# An antibody Fv against a LytTR-type domain

The starting design was an antibody Fv of 225 residues, modelled against an HTH LytTR-type domain-containing protein from Bacteroidota.

Target: MQSFFFIHLKGKFVRIDVKDIRYALSVAHHVKICVEQGTFIPHLSLKQLETILPVKSFCRVNRGTLVALNRIISFDKDEVVLKDIRFSFGDKYRKELEGKITVMLHQGGSSVKDVQSVAKKTSCAFQE

Starting Fv: VH: EVQLQQSGPELVKPGASVKVSCKASGYTYSEFVMYWVKQNHGESLEWIAYITSSDGYTFYNQKFQGKATVTLDKSSSTAFMHLNSLTSEDSAVYYCARNQDVFFFWGQGTLVTVSA VL: QAVVTQESALTTSPGETVTLTCRSSTGDIADGYFVNWVQEKPDHLFSGLIGVTVNRFPGVPARFSGSLTGDKAVLTITGAQTEDEAIYFCALQDEDPLVFGGGTKLTVL

A model of the two together, with the target as the first chain:
């Protein structure tokens, strides 16, 4: 599986490395692909972008936002926090995120209610 | 921080055209979307069009289709909006609003007055 | 097209917490894309406050916060100050590129 892809911008094909993607935002007829050094805005949908990205490395957190799992710093019931940015966390997307990350439970079997979302299955890629 | 400077006020006759400029200063690596917005007499705001810096794609509010034409000159970091066939209904304050990353940066506005 | 509705006016006092709301006629701001909050001061001076629903602009005081509550977007000013007297617009980015509310005139007495 290639670790990069090309987008078409103004008569050129521009390389995007998957590891550099922090998040993507749906914006009308475009998607903002936010990478380490800046933002690309190809004429693509968020759904098209999702189709080519590694399923285990990215997650929708709301209708218009896709995040790289290895860029998540923290989350609660209302928000997902990355470096210098945060996104609202939609209820519909909670189970998907929980299925892709590992949450260490409190020692001694404390109530799950102390953690808003508990992922008990698939761990996130452990590149932290 | 990105700062936007718009061209000065315009007083024109019905049927004339006007070209509003919006010059950006401040360095960024990010592509952006430049919106144009009309502020009507009742203080309401209405989007006119946008242009994307990455591919030059333009999209127009149907209400302004044929009225407005937007362009971007990357060499001068200046966006333009051309309004044609002006009528009194076009008298308003016009803004450029640059959407970069997650924020909108606003120009100071350009008053366009169409008077017989 | 969505109609975006805000309170037309609110009055508060210095030090009070005030909440401004923003609703869509489609009823689904929580399931919508993004909400932007913009402050208009006298002389038609617009300044961004909040981007992508919850992100405060650099340089905007910490008393301003954006959130979603139920079916509406909310701008909260915790400890309002006299200089916060302004008109506040919300704008939705969804199917239509940018749809503005009518604005809320906030008076601080």
């Amino acid at each position: 599986m290639q670790s990069f892809f090309f987008i078409h911008l103004k008569g050129k094909f521009v390389r995007i490395d998957v590891k550099d993607i922090r998040y993507a935002l749906s914006v009308a007829h475009h998607v903002k692909i936010c990478v380490e050094q800046g933002t690309f805005i190809p004429h693509l949908s968020l759904k098209q972008l999702e189709t080519i990205l590694p399923v285990k490395s990215f997650c929708r957190v709301n209708r218009g936002t896709l995040v790289a799992l290895n860029r998540i710093i923290s989350f609660d019931k209302d928000e997902v926090v990355l470096k210098d940015i945060r996104f609202s966390f939609g209820d519909k997307y909670r189970k998907e995120l929980e299925g892709k990350i590992t949450v260490m439970l409190h020692q001694g079997g404390s109530s799950v209610k102390d953690v808003q979302s508990v992922a008990k299955k698939t761990s996130c890629a452990f590149q932290e | 921080e990105v700062q936007l400077q718009q061209s000065g006020p315009e007083l024109v006759k019905p049927g004339a055209s006007v070209k509003v400029s919006c010059k950006a200063s401040g360095y960024t690596y990010s592509e952006f979307v430049m919106y144009w917005v009309k502020q009507n007499h009742g203080e309401s705001l209405e989007w006119i069009a946008y242009i994307t810096s990455s591919d030059g794609y333009t999209f127009y509010n149907q209400k302004f289709q044929g009225k407005a034409t937007v362009t971007l000159d990357k060499s001068s970091s200046t966006a333009f909006m051309h309004l044609n066939s002006l009528t009194s209904e076009d008298s308003a304050v016009y803004y450029c609003a640059r959407n970069q990353d997650v924020f909108f940066f606003w120009g100071q506005g350009t008053l366009v007055t169409v008077s017989a | 097209q969505a109609v975006v509705t805000q309170e037309s006016a609110l009055t508060t006092s210095p030090g009070e917490t005030v909440t401004l709301t923003c609703r869509s006629s489609t009823g689904d701001i929580a399931d919508g894309y993004f909400v932007n909050w913009v402050q208009e001061k006298p002389d038609h001076l617009f300044s961004g406050l909040i981007g992508v629903t919850v992100n405060r602009f650099p340089g905007v005081p910490a008393r301003f916060s954006g959130s979603l509550t139920g079916d509406k977007a909310v701008l909260t000013i915790t400890g309002a100050q006299t200089e916060d007297e302004a008109i506040y617009f919300c704008a939705l980015q969804d199917e239509d590129p940018l749809v503005f509310g009518g604005g809320t005139k906030l008076t601080v007495l």

All structures here were computed, and every verdict on binding is a prediction drawn from a modelled interface, not a measurement. Residues are numbered sequentially along each chain, without an antibody numbering scheme.

The heavy chain lay across the target's H29, H30, T39, I41 and H43, while its CDR-H3 hydrogen-bonded to target K32 and T39. The light chain covered the target's L25, G64, E79, R86 and F87 and formed salt bridges with R63 and K92. Each variant was built on and compared with the parent, meaning the best design up to that point.

## 1. Heavy-chain S30->T

S30, in CDR-H1, only grazed the target's G38 and T39. With threonine there, the variant scored level with the parent and was not kept. The new residue hydrogen-bonded to the backbone of target T39, but that bond brought no evident benefit.

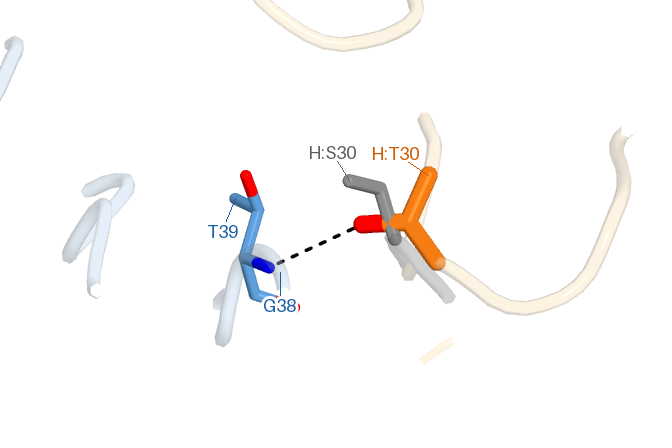
Heavy-chain S30->T beside target G38 and T39, with the old side chain in gray, the new one in orange and target residues in blue. In every panel, a dashed line is a polar contact in that particular model; the discussion ignores those that don't recur across predictions.

## 2. Heavy-chain V33->I/T52->V

V33, in CDR-H1, made marginal contact with target I41, and T52, in CDR-H2, rested against target H30. This pair scored above the parent and replaced it. Isoleucine reached the target's V27, and valine touched both H30 and I41. Better filling of a largely nonpolar patch is the likely reason, although neither substitution was tested alone.

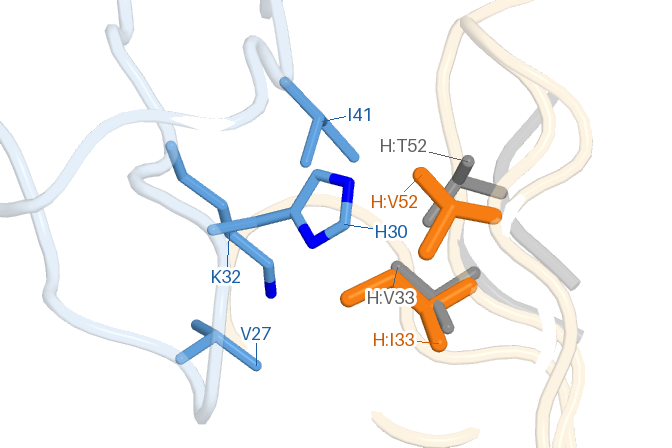
Heavy-chain V33->I/T52->V with target V27, H30, K32 and I41.

## 3. Heavy-chain G56->D

G56, in CDR-H2, had no lasting contact with the target. Introducing aspartate left the score about where it was, and the parent stood. A salt bridge formed with target K10, but an ion pair at the edge of an interface may do little more than replace contacts with water.

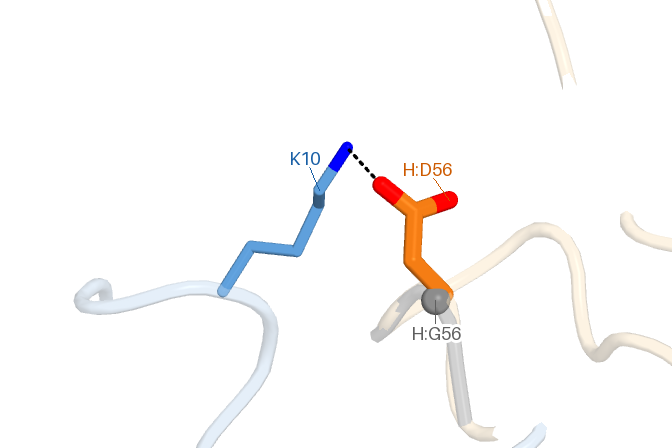
Heavy-chain G56->D and target K10.

## 4. Heavy-chain V52->Y

V52 sat against the target's H30 and I41. The tyrosine variant scored on a par with the parent and was set aside. The ring kept both contacts and added a hydrogen bond to the backbone of target V27. Further bonds appeared to the backbone of target T39, I41 and R63, while heavy-chain Y50 and Y57 lost their packing on target A28 and H29. The gains and losses may have cancelled.

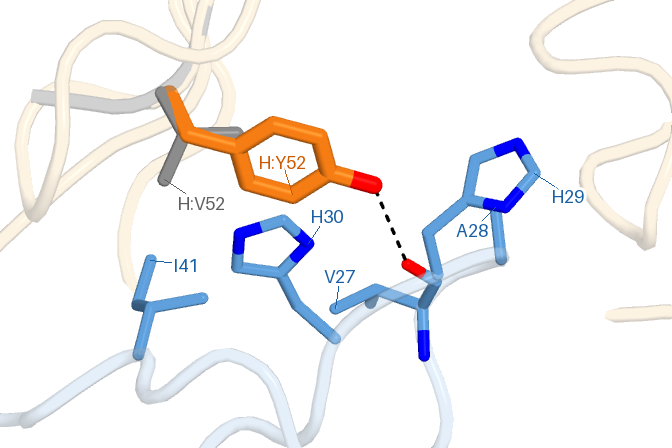
Heavy-chain V52->Y among target V27, A28, H29, H30 and I41.

## 5. Light-chain F34->V

F34, in CDR-L1, lay against the target's L25 and G64. Shrinking it to valine gave a variant that scored below the parent. Valine made no steady contact with the target, and heavy-chain Y50 and F59 also came away from target A28 and H29. The phenyl ring probably spanned a gap that a short side chain could not.

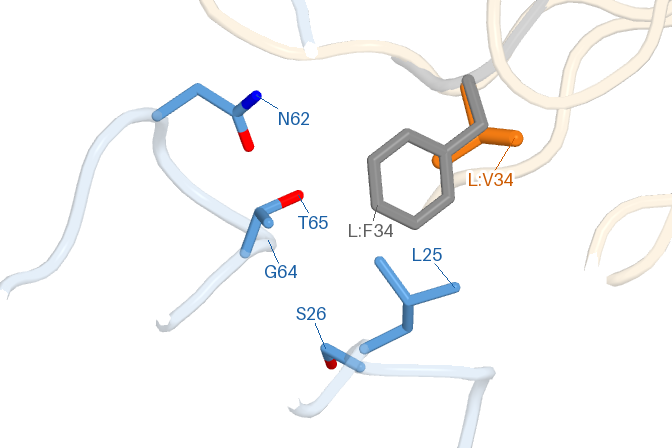
Light-chain F34->V with target L25, S26, N62, G64 and T65.

## 6. Light-chain A30->E

A30, also in CDR-L1, did not engage the target consistently. Glutamate made no appreciable difference to the score and was not adopted. It landed near the like charge of target D91, where solvent may have screened the repulsion.

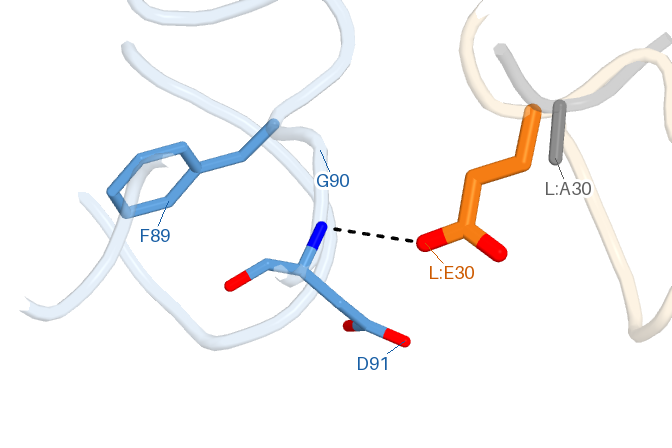
Light-chain A30->E near target F89, G90 and D91.

## 7. Heavy-chain V52->D/light-chain D31->E

Heavy-chain V52 contacted the target's H30 and I41, while light-chain D31, in CDR-L1, lay against target K92 and formed a salt bridge with it. Together the substitutions scored below the parent.

Light-chain E31 kept the salt bridge and added a backbone hydrogen bond to target R63. Heavy-chain D52 kept its packing and, along with Y50, hydrogen-bonded to target H30, while heavy-chain D55 lost its bond to that histidine and Y57 left target H29. Burying a carboxylate beside target I41 is a plausible cost, but the two substitutions were not separated.

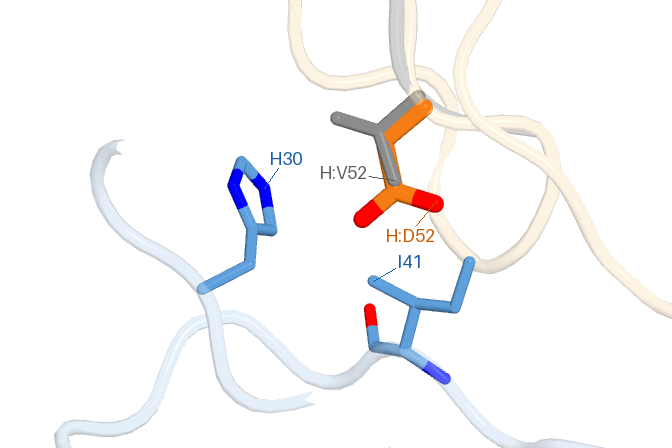
Heavy-chain V52->D with target H30 and I41.

## 8. Heavy-chain V52->L/N99->K

V52 touched the target's H30 and I41, and N99, in CDR-H3, hydrogen-bonded to target K32. The variant scored far below the parent. Leucine preserved valine's contacts, but lysine found no stable partner, and heavy-chain D101 lost its hydrogen bond to target T39. Repulsion between the new lysine and target K32 is a likely cause, though leucine may have contributed.

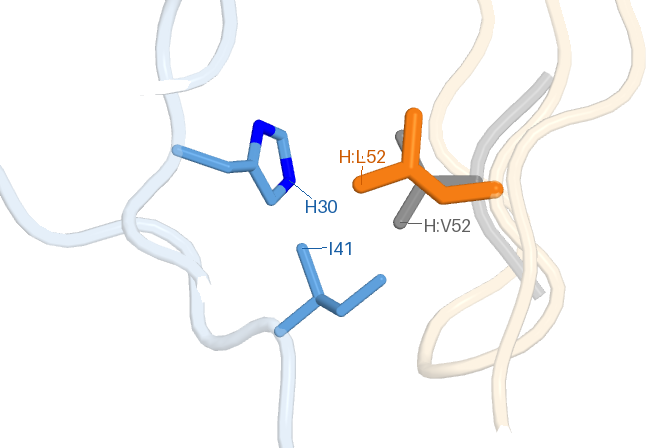
Heavy-chain V52->L with target H30 and I41.

## 9. Light-chain G32->S

G32, in CDR-L1, brushed the target's R63. Serine scored much the same, so glycine stayed. The contact remained just as slight, suggesting that the hydroxyl had little to work with.

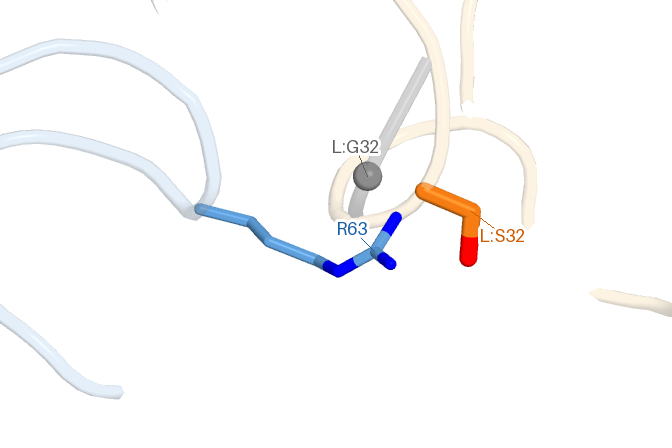
Light-chain G32->S beside target R63.

## 10. Light-chain D31->R

D31 made both packing contact and a salt bridge with target K92. Reversing its charge produced a variant that scored even with the parent and was not retained. The contacts with K92 disappeared, and the arginine made a backbone hydrogen bond to target R63 instead. The salt bridge thus seemed dispensable, or at least replaceable.

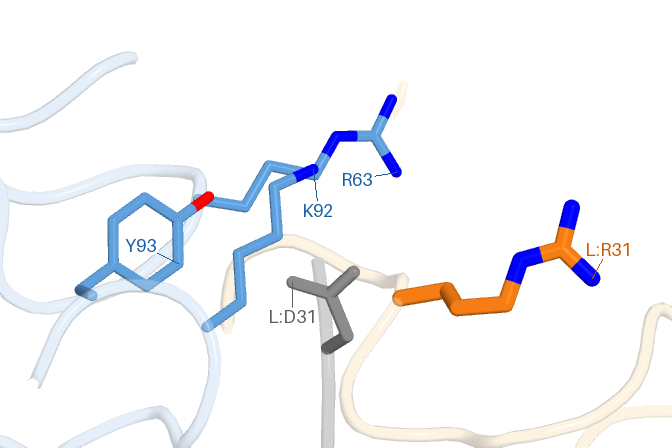
Light-chain D31->R with target R63, K92 and Y93.

## 11. Heavy-chain F59->Y/N99->K

F59, in CDR-H2, leaned on target H29, and N99 bonded to target K32. This combination scored below the parent. Tyrosine held the H29 contact, whereas lysine again made no steady contact and the bond from heavy-chain D101 to target T39 was again lost. The shared pattern in two variants pointed to the lysine, without isolating it. The contacts did not explain why the drop was smaller this time.

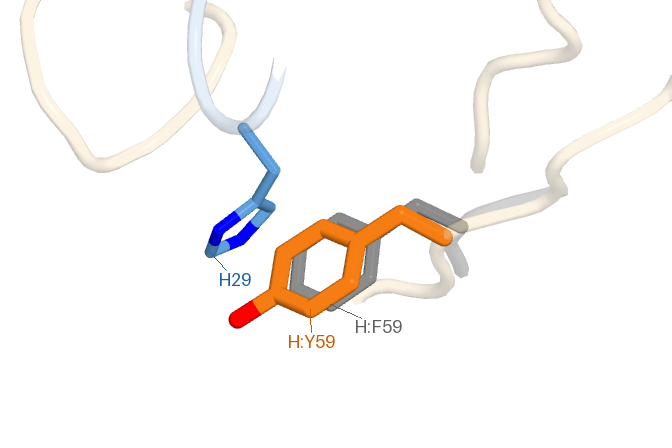
Heavy-chain F59->Y against target H29.

## 12. Heavy-chain D55->W/light-chain G32->P

Heavy-chain D55, in CDR-H2, hydrogen-bonded to target H30, and light-chain G32 skimmed target R63. The score was essentially unchanged, and the parent remained.

Tryptophan lay against target H8 and bonded to its backbone, while proline settled against R63. Bonds to the backbone of target T39 and I41 appeared, as did contact between light-chain Q93 and target V27, but heavy-chain Y57 and F59 both lost target H29. The variant appeared to trade one set of contacts for another.

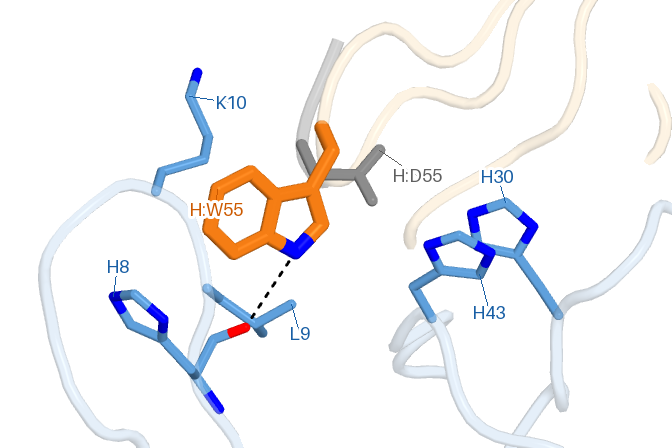
Heavy-chain D55->W with target H8, L9, K10, H30 and H43.

## 13. Heavy-chain N99->D

N99 offered a neutral amide to the target's K32. The aspartate variant scored above the parent and became the new one. The hydrogen bond turned into a salt bridge, and heavy-chain S30 gained packing and a hydrogen bond at target T39. Since aspartate and asparagine are nearly the same shape, charge pairing was the likely source of the gain. That also fits the lower scores of both variants with lysine here.

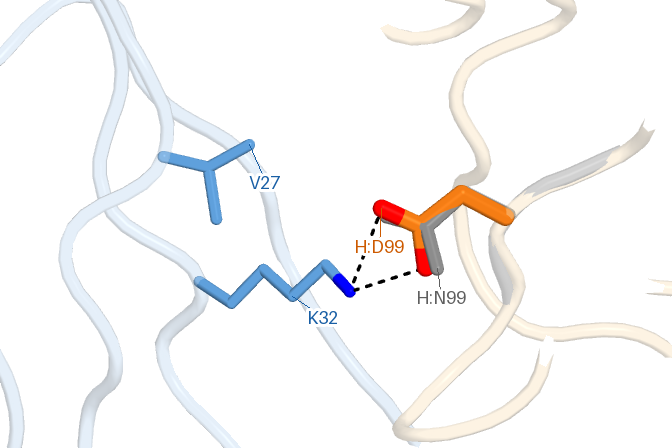
Heavy-chain N99->D with target V27 and K32.

## 14. Heavy-chain S54->M

S54, in CDR-H2, touched target I41 and hydrogen-bonded to its backbone. Methionine scored level with the new parent and was not carried forward. It spread over the target's I7, L9, F40, I41 and P42 but gave up the hydrogen bond, which may have offset the extra nonpolar contact.

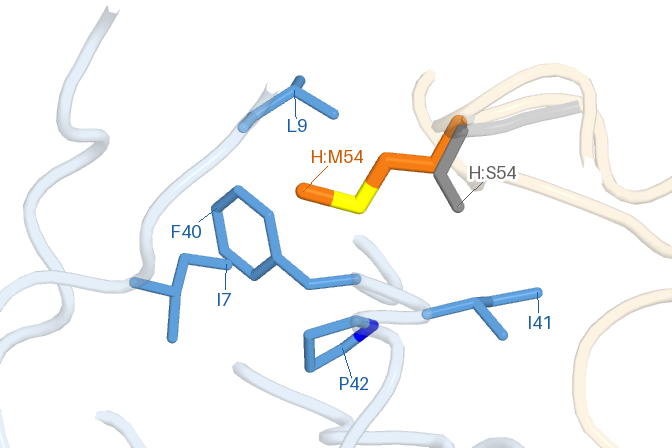
Heavy-chain S54->M with target I7, L9, F40, I41 and P42.

## 15. Heavy-chain Y50->S/light-chain G32->I

Heavy-chain Y50, in CDR-H2, rested on target A28, and light-chain G32 lay just within reach of target R63. The pair scored about the same as the parent, which was kept. Neither new residue made steady contact with the target. Heavy-chain F59 took over the packing on A28, perhaps compensating for the missing tyrosine.

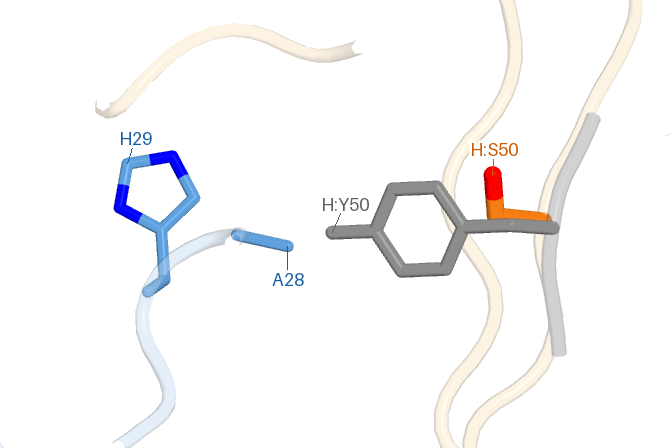
Heavy-chain Y50->S near target A28 and H29.

## 16. Heavy-chain Y50->K

Here Y50, with its contact to target A28, was replaced on its own. The score again held steady, and tyrosine stayed. Lysine only grazed the target's V27 and A28, and heavy-chain F59 lost its contact with target H29. The tyrosine's packing apparently contributed little.

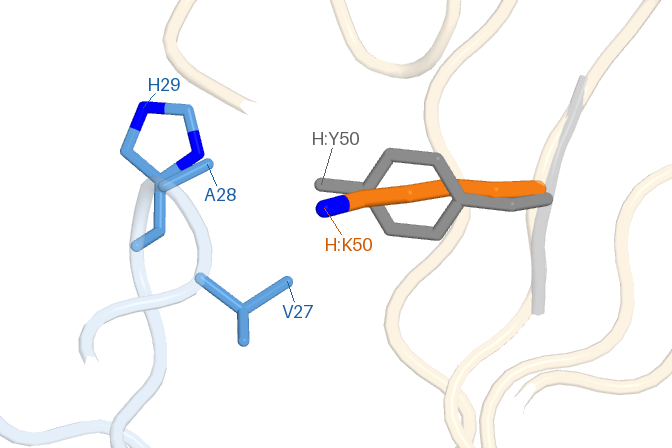
Heavy-chain Y50->K with target V27, A28 and H29.

## 17. Light-chain D94->N

D94, in CDR-L3, formed a salt bridge with target R63. Its neutral counterpart scored alongside the parent and did not displace it. The salt bridge gave way to a backbone-to-backbone hydrogen bond with target A28. Neighbouring light-chain E95 also paired with R63, which may have made one acid sufficient.

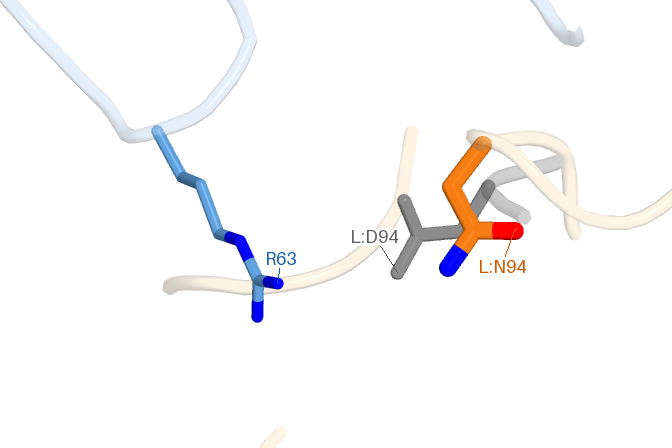
Light-chain D94->N and target R63.

## The resulting design

The best design came from variant 13 and carried heavy-chain V33->I/T52->V/N99->D, with the light chain unchanged. It scored above the starting design, and its interface was predicted with confidence.

Final Fv: VH: EVQLQQSGPELVKPGASVKVSCKASGYTYSEFIMYWVKQNHGESLEWIAYIVSSDGYTFYNQKFQGKATVTLDKSSSTAFMHLNSLTSEDSAVYYCARDQDVFFFWGQGTLVTVSA VL: QAVVTQESALTTSPGETVTLTCRSSTGDIADGYFVNWVQEKPDHLFSGLIGVTVNRFPGVPARFSGSLTGDKAVLTITGAQTEDEAIYFCALQDEDPLVFGGGTKLTVL

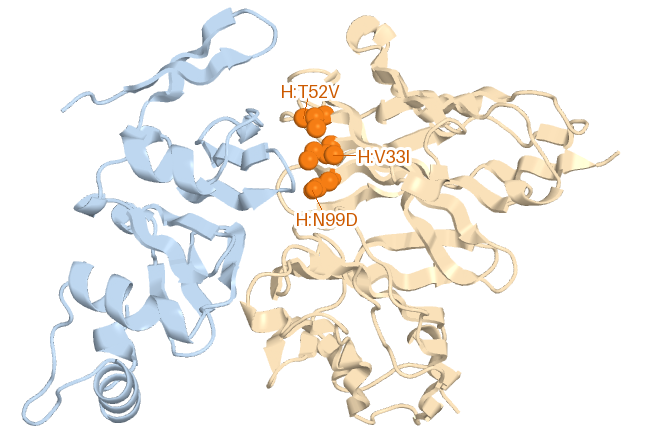
The final complex, with the target in pale blue, the Fv in pale orange and the side chains that differ from the start as orange spheres.

## What this target wants from a binder

The predictions favor an acid at heavy-chain 99, facing target K32, with heavy-chain D101 bonded to target T39. They favor nonpolar packing on target V27, H30 and I41, supplied jointly by heavy-chain I33 and V52; tyrosine was also tolerated at 52. Light-chain 34 appears to need a large side chain such as phenylalanine to reach target L25 and G64. Light-chain V52, V54 and N55 covered target E79, R86 and F87 in the final model, but were never varied.

The models argue against shortening light-chain F34 and against lysine at heavy-chain 99. They also suggest caution with aspartate or leucine at heavy-chain 52, although these three heavy-chain changes were seen only in paired substitutions. Heavy-chain 30, 50, 54, 55 and 56 and light-chain 30, 31, 32 and 94 accepted changes with little predicted effect. Extra contacts were often not enough, and the clearest gain from one substitution came from matching the charge of target K32 with a side chain that already fitted.